The binder covers a stretch of β-strands and a short helical segment on the bacterial chemotaxis protein CheW, a surface where nonpolar side chains lie among charged ones.

Target sequence: MSNQLQLQMKDFVQVVSFKLHEEEYAIEITKAKEIILVEGVTRVPQMPDFIEGIINLRGNVIPVIDLRKRFGLPVSALDEQSRIVVTRMESKIIGLIVDSVSQVMKVPKSQIQEPPETIAGLAGEYLLGIGRVEERMILLLDTEKILKSNEEIVLNSCSQPQQKESGNE

The starting design, an 86-residue minibinder: PRRPSDWARELARRAGLRFDSVAVSPDGDDLLVIASGDDVRWLLFPDGEGYLLHIEGPEEIEIPVPELSEETLARVERKFEELLSQ

The two are predicted to dock like this:
């Protein structure tokens, strides 16, 4: 291991995968802050349809996005398998409603392909790539691309980091 | 054998961290266990025939947990204490 600058001992991406409708998606495991039941979501009026509302997570007000609606996928009723994947982005924390959480897995970087411009009707702009693991296709989401700039402005209006004295520092 | 969440809860109790969440498979198995403290976060998940404890803090540390037992619990607790003493 003489080339410490190049390898850093990792040739894979660790992800948590989840289902949206009939497809398997994933985010990097370090982006998942928490995975919780879909409970306590408070609707916020005059928000885009894909914004389900907000939750209060230990004093932090977090907007919750229904990824099925964001991606134009069929929306089935929530059930006992439904989860909110509380996800950290560079500038904020958001909750992502998913149909179920599937597994934690390693995706070799050599098995990650650049996304085509369109895959199954979903614009490739939301993806870091497409991973192929044991004959399964996993759509690797780029959490920073889920929202456009104008949509981030709307979400900031309903989710305020440090809204008050929620963190004592 | 203990469930991952029970093992992790006891480790967190010994380390003074709080327990946050468990993602559970449709079959009821713990897929991902997360515990947090002030500047550190633990993730415990299956890896091979055992588990991997991923610790986020000042640096990233991964500790193999071949089985969810008192022996591995004590070993991980000792390793954590060693890291803090540096």
């Amino acid at each position: 291991m003489s080339n410490q600058l190049q390898l850093q001992m990792k040739d894979f991406v660790q992800v948590v995968s989840f289902k949206l409708h009939e497809e398997e998606y994933a985010i990097e495991i370090t982006k998942a802050k928490e995975i919780i039941l879909v409970e306590g979501v408070t609707r916020v009026p005059q928000m885009p349809d894909f914004i389900e509302g907000i939750i209060n997570l230990r004093g932090n007000v977090i907007p919750v996005i229904d990824l099925r609606k964001r991606f134009g996928l069929p929306v089935s009723a929530l059930d006992e398998q439904s989860r909110i994947v509380v996800t950290r982005m560079e500038s904020k924390i958001i909750g992502l409603i998913v149909d179920s959480v599937s597994q934690v897995m390693k995706v070799p970087k050599s098995q990650i392909q650049e996304p085509p411009e369109t895959i199954a009707g979903l614009a490739g702009e939301y993806l870091l790539g497409i991973g192929r693991v044991e004959e399964r296709m996993i759509l690797l989401l780029d959490t920073e691309k889920i929202l456009k700039s104008n949509e981030e402005i709307v979400l900031n209006s309903c989710s305020q980091p440090q809204q008050k004295e929620s963190g004592n520092e | 054998p203990r469930r991952p969440s029970d093992w992790a809860r006891e480790l967190a109790r010994r380390a003074g961290l709080r327990f946050d969440s468990v993602a559970v498979s449709p079959d009821g198995d713990d897929l991902l266990v997360i515990a947090s403290g002030d500047d550190v976060r633990w993730l415990l998940f299956p890896d091979g025939e055992g588990y991997l404890l991923h610790i986020e803090g000042p640096e990233e540390i991964e500790i193999p947990v071949p089985e969810l037992s008192e022996e591995t619990l004590a070993r991980v607790e000792r390793k954590f204490e060693e890291l803090l003493s540096q």

None of these binders has been made or tested, so every structure and outcome is a prediction. Each design makes one substitution in the parent, the best binder so far.

Q: How does R41->Y, on the binder's third strand, fare?

A: It scores far below the parent. R41 hydrogen-bonds to the backbone of target T30 and A32, despite sitting near the positive target R88. With tyrosine, no reliable binding pose is predicted, perhaps because a rigid ring here cannot reproduce those bonds.

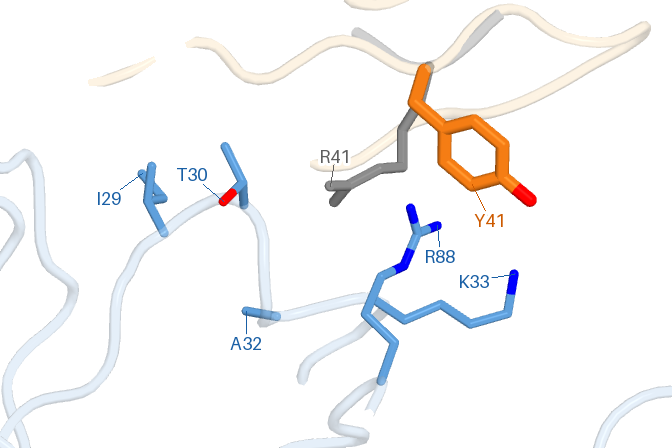
R41->Y is overlaid on the parent's pose near target T30, A32 and R88, with the old side chain gray, the new one orange and target residues blue. These views use one predicted model apiece and draw its polar contacts as dashes; only those that persist from model to model count as bonds in the text.

Q: What does F45->N do, farther along that strand?

A: The design falls far below the parent. F45 rests against target Q14, I29 and V104. Small, polar asparagine probably suits this largely nonpolar patch poorly, and the binder's placement becomes uncertain.

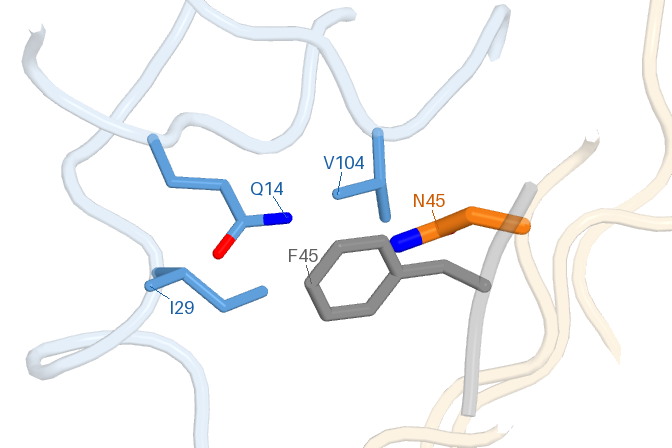
F45->N is shown with target Q14, I29 and V104.

Q: And F45->A?

A: This scores below the parent, again without a dependable pose. Alanine gives up the ring that covers target I29 and V104. Its loss may be milder than asparagine's because it brings no polar group to the patch.

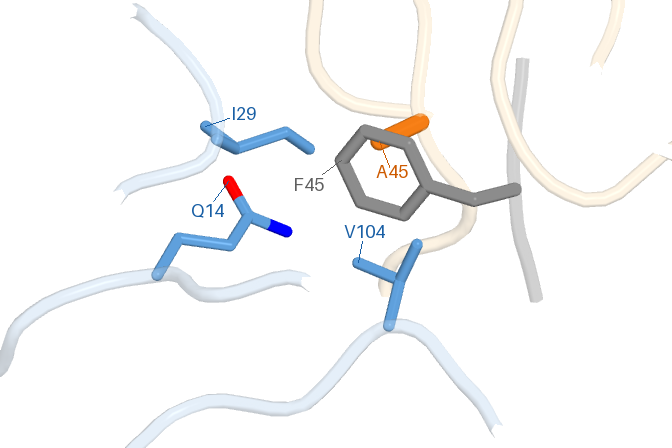
F45->A appears beside target Q14, I29 and V104.

Q: What happens with the charge reversal R41->E?

A: It scores below the parent, with no clear docking arrangement. Glutamate should remove the repulsion from target R88, but its side chain cannot donate arginine's hydrogen bonds to the target backbone, which seems the greater cost.

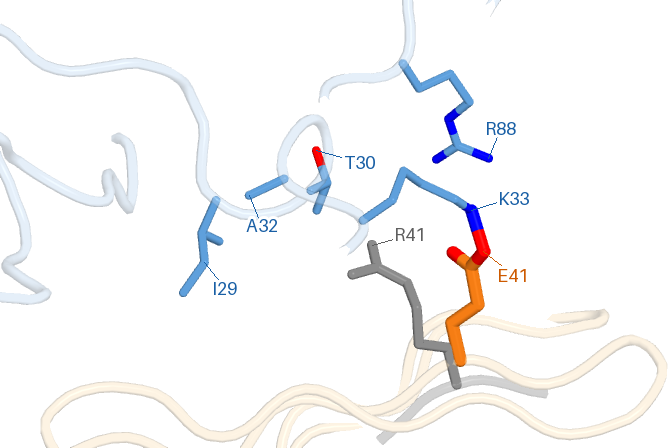
R41->E is drawn with target T30, A32, K33 and R88.

Q: How does L43->A, also on the third strand, compare?

A: It lands far below the parent. L43 leans on target I29, and trimming it to a methyl group probably leaves a hollow there. The binder can no longer be placed reliably.

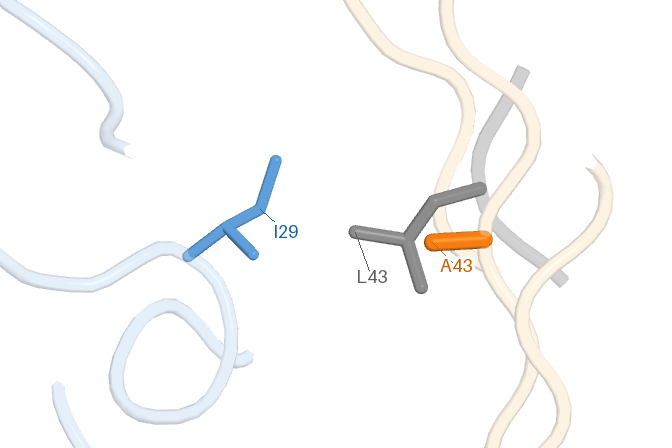
L43->A is shown next to target I29.

Q: What about L32->A, on the second strand?

A: The design scores far below the parent and has no settled pose. L32 touches target I29 and V104, as binder F45 does. Alanine is likely too short to fill its share of this hydrophobic cluster.

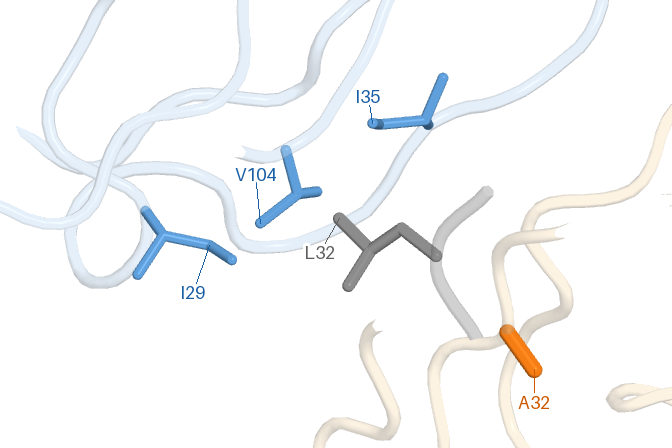
L32->A is overlaid on the parent's pose with target I29, I35 and V104.

Q: Where does S21->Y, on the first strand, come out?

A: Below the parent. S21 hydrogen-bonds to the backbone of target I35. A bulky tyrosine may not fit where the chains approach so closely, though the predicted complex is too uncertain to show this.

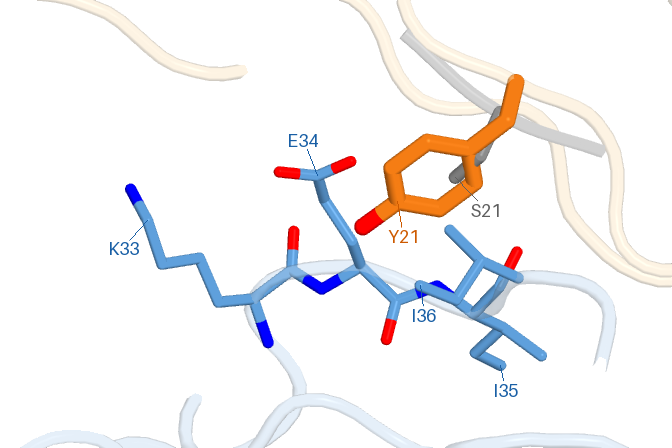
S21->Y is overlaid on the parent's pose along target K33, E34, I35 and I36.

Q: What is the effect of L31->R, on the second strand?

A: It scores far below the parent. L31 lies against the target strand at V101, S102 and Q103. Arginine yields no convincing pose, possibly because its charge is costly to shield from water against that strand.

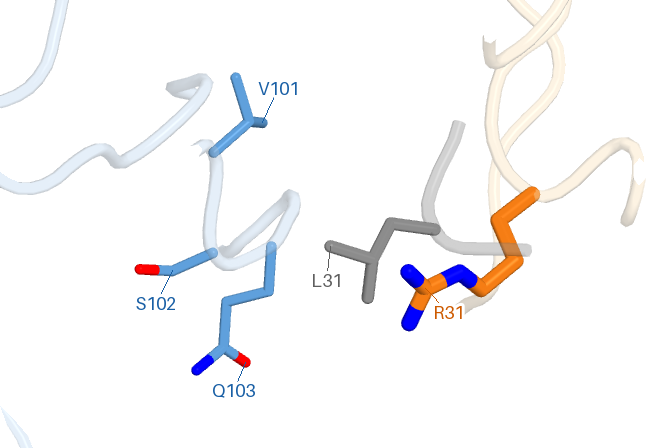
L31->R appears with target V101, S102 and Q103.

Q: How does F45->L do?

A: It comes in below the parent, with its docking unresolved. Leucine is hydrophobic like phenylalanine, so the result suggests that target Q14, I29 and V104 also favor the ring's size or flat shape.

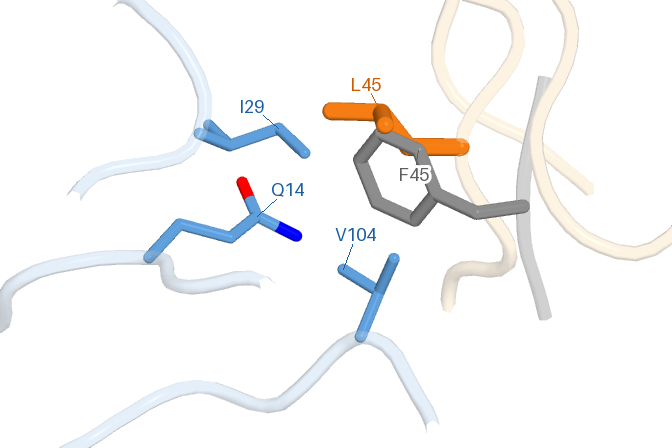
F45->L is drawn against target Q14, I29 and V104.

Q: What follows from L43->R?

A: A score far below the parent's, and no trustworthy pose. The substitution replaces a nonpolar partner of target I29 with a positive charge, which nearby target K33 and R88 may repel.

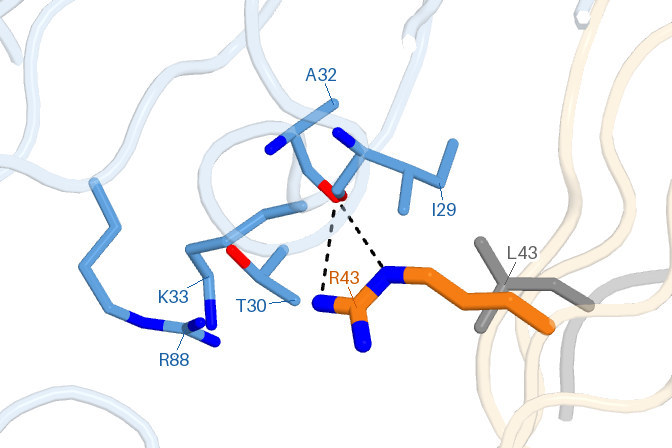
L43->R is shown among target I29, T30, A32, K33 and R88.

Q: How does E56->N, on the fourth strand, turn out?

A: It scores below the parent. E56 forms a salt bridge with target R88, which the shorter, neutral asparagine cannot make. Losing that attraction may explain why the binder's position is now poorly defined.

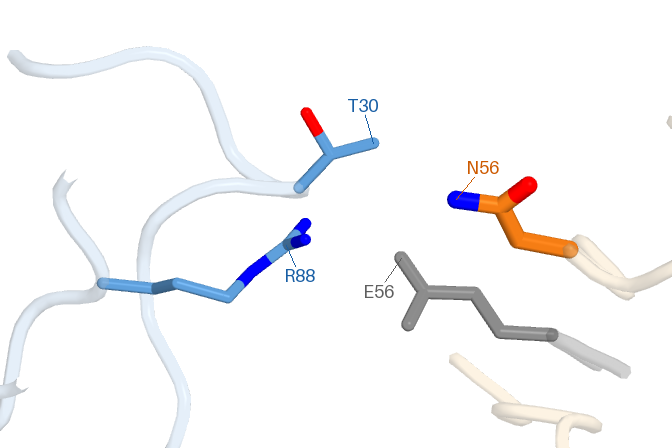
E56->N appears near target T30 and R88.

Q: And R41->Q?

A: This falls far below the parent, with no firm placement. Glutamine can donate hydrogen bonds but may be too short to reach the backbone of target T30 and A32. Tyrosine, glutamate and glutamine all lose here, suggesting that this parent relies on arginine's reach and bonding geometry.

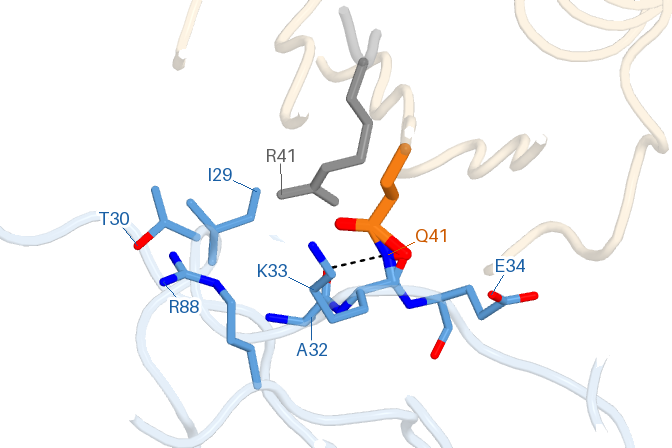
R41->Q is drawn with target T30, A32, K33 and R88.

Q: What does L43->Y do?

A: It scores far above the parent and becomes the new parent. Tyrosine keeps leucine's contact with target I29, adds packing against target T30, and hydrogen-bonds to the backbone of target T30 and A32. Binder R41 gives up those same bonds and now sits near the positive target K33, while binder D20 gains a salt bridge with target R58.

The likely advantage is that one side chain supplies both a nonpolar ring for packing and a hydroxyl that reaches the target backbone. Neither alanine nor arginine offers that combination. Placement evidently matters too, since tyrosine at binder position 41 brings a large loss.

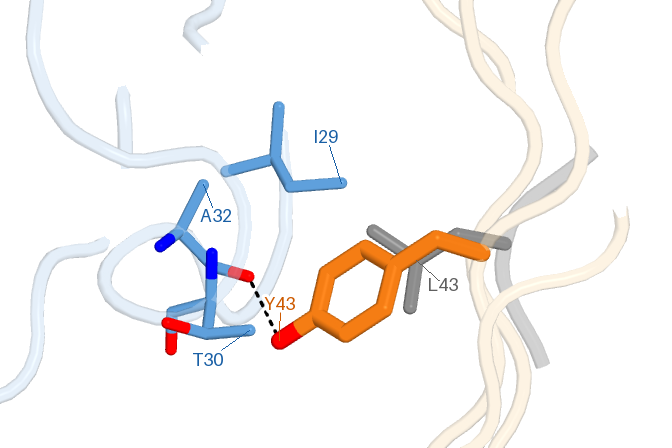
L43->Y is shown with target I29, T30 and A32.

Q: With Y43 carried forward, how does P1->Q fare?

A: It scores about level with the parent, which is kept. Neither proline nor glutamine at the binder's N-terminus makes lasting contact with the target.

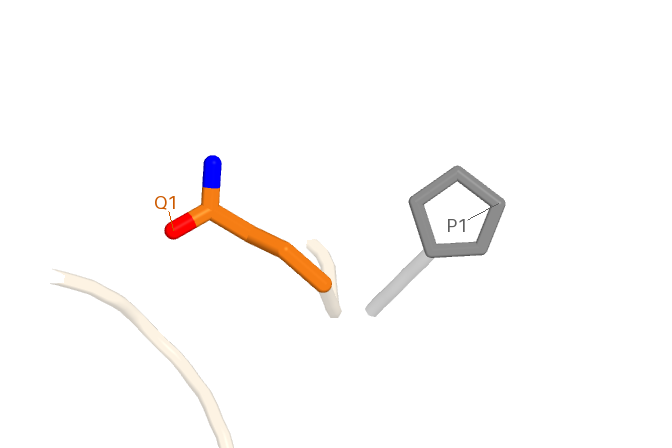
P1->Q is shown with no target residue close enough to draw.

Q: What about E60->D, on the fifth strand?

A: The design scores far below the parent. E60 only grazes target Q6 and T30, and aspartate, with the same charge but one carbon fewer, holds no steady contact. The salt bridge from binder D20 to target R58 also disappears. That may contribute, but the faint local contacts hardly explain so large a drop.

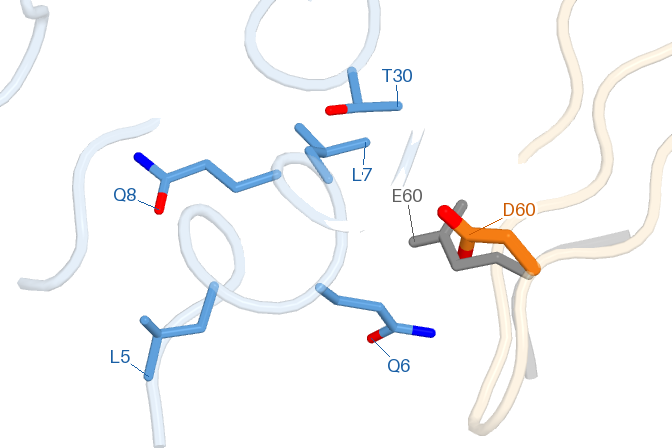
E60->D appears with target L5, Q6, L7, Q8 and T30.

Q: How does V24->A, on the first strand, compare?

A: It drops far below the parent and lacks a reliable pose. V24 merely brushes target R83, so direct contact does not account for the result. Valine favors β-strands more than alanine does and may support the binder's own fold.

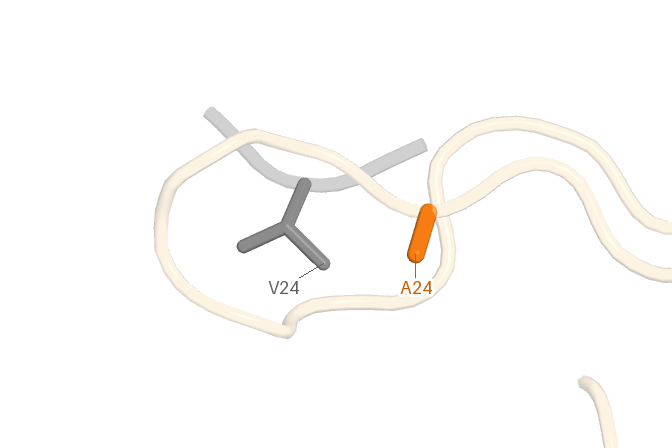
V24->A is shown without target residues, as none is near enough to draw.

Q: What comes of D20->A, on the same strand?

A: It scores below the parent. D20 touches the like-charged target E34 and pairs with target R58. Alanine keeps the E34 contact but loses the salt bridge, and packing is also lost between binder R18 and target R58 and between binder I34 and target E34. These losses appear to outweigh any relief from repulsion.

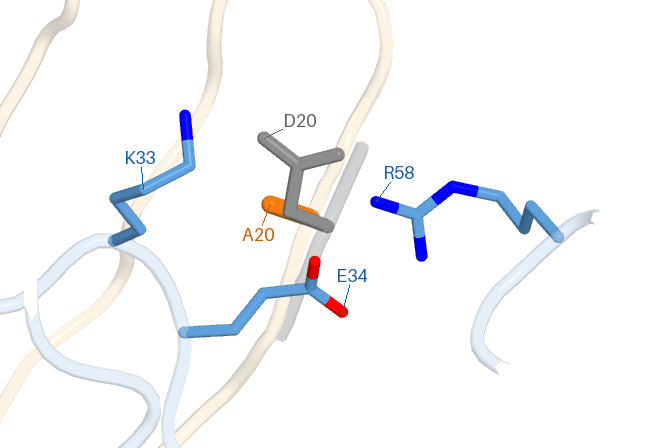
D20->A is drawn beside target K33, E34 and R58.

Q: And P4->M, in the binder's first helix?

A: This scores above the parent and is kept. Neither residue contacts the target steadily, so the interface offers no explanation. Methionine may suit the helix better, but that is conjecture.

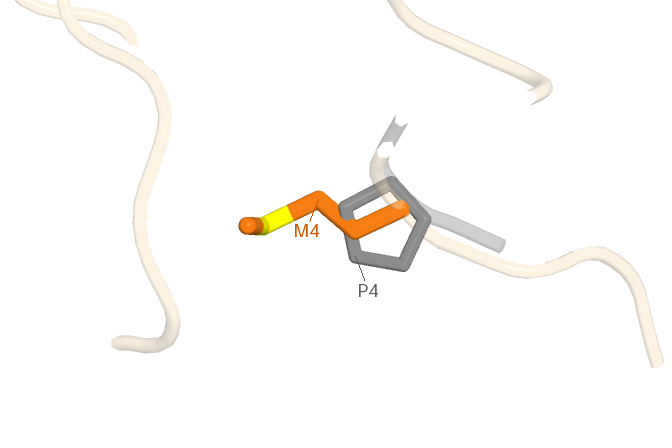
P4->M is shown with no target residue in drawing range.

The best design overall carries P4->M/L43->Y and scores far above the starting design, with a confidently predicted interface.

Its sequence: PRRMSDWARELARRAGLRFDSVAVSPDGDDLLVIASGDDVRWYLFPDGEGYLLHIEGPEEIEIPVPELSEETLARVERKFEELLSQ

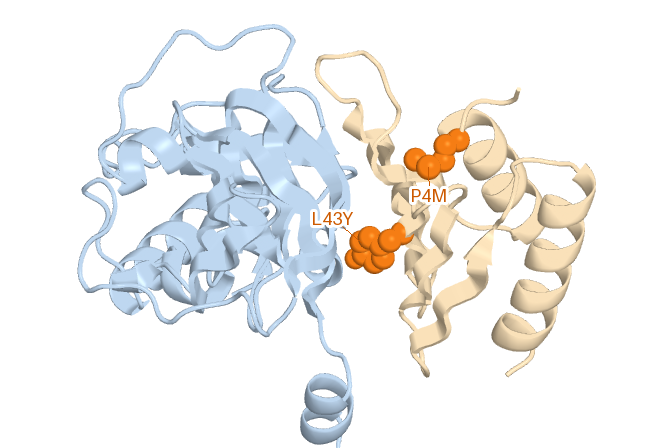
The whole final complex has the target in pale blue and the binder in pale orange, with binder M4 and Y43 as orange spheres.

Against this face of CheW, the predictions favor a hydrophobic center over target I29 and V104, built from leucine at binder position 32, phenylalanine at 45 and tyrosine at 43, which also bonds to the backbone of target T30 and A32. Alongside it, they favor leucine at 31 against target V101 to Q103, and a small hydrogen-bonding serine at 21 beside target I35. Acidic residues at binder positions 20 and 56 suit target R58 and R88. Arginine is preferred at binder position 41, although its alternatives are compared only before Y43 takes over its backbone bonds.

Binder V24, E60 and M4 are also favored, despite little or no contact with the target. The changes to avoid, by these predictions, are shrinking the central hydrophobic side chains, replacing them with charged or small polar ones, adding bulk at 21, and removing the acids that pair with the target's arginines.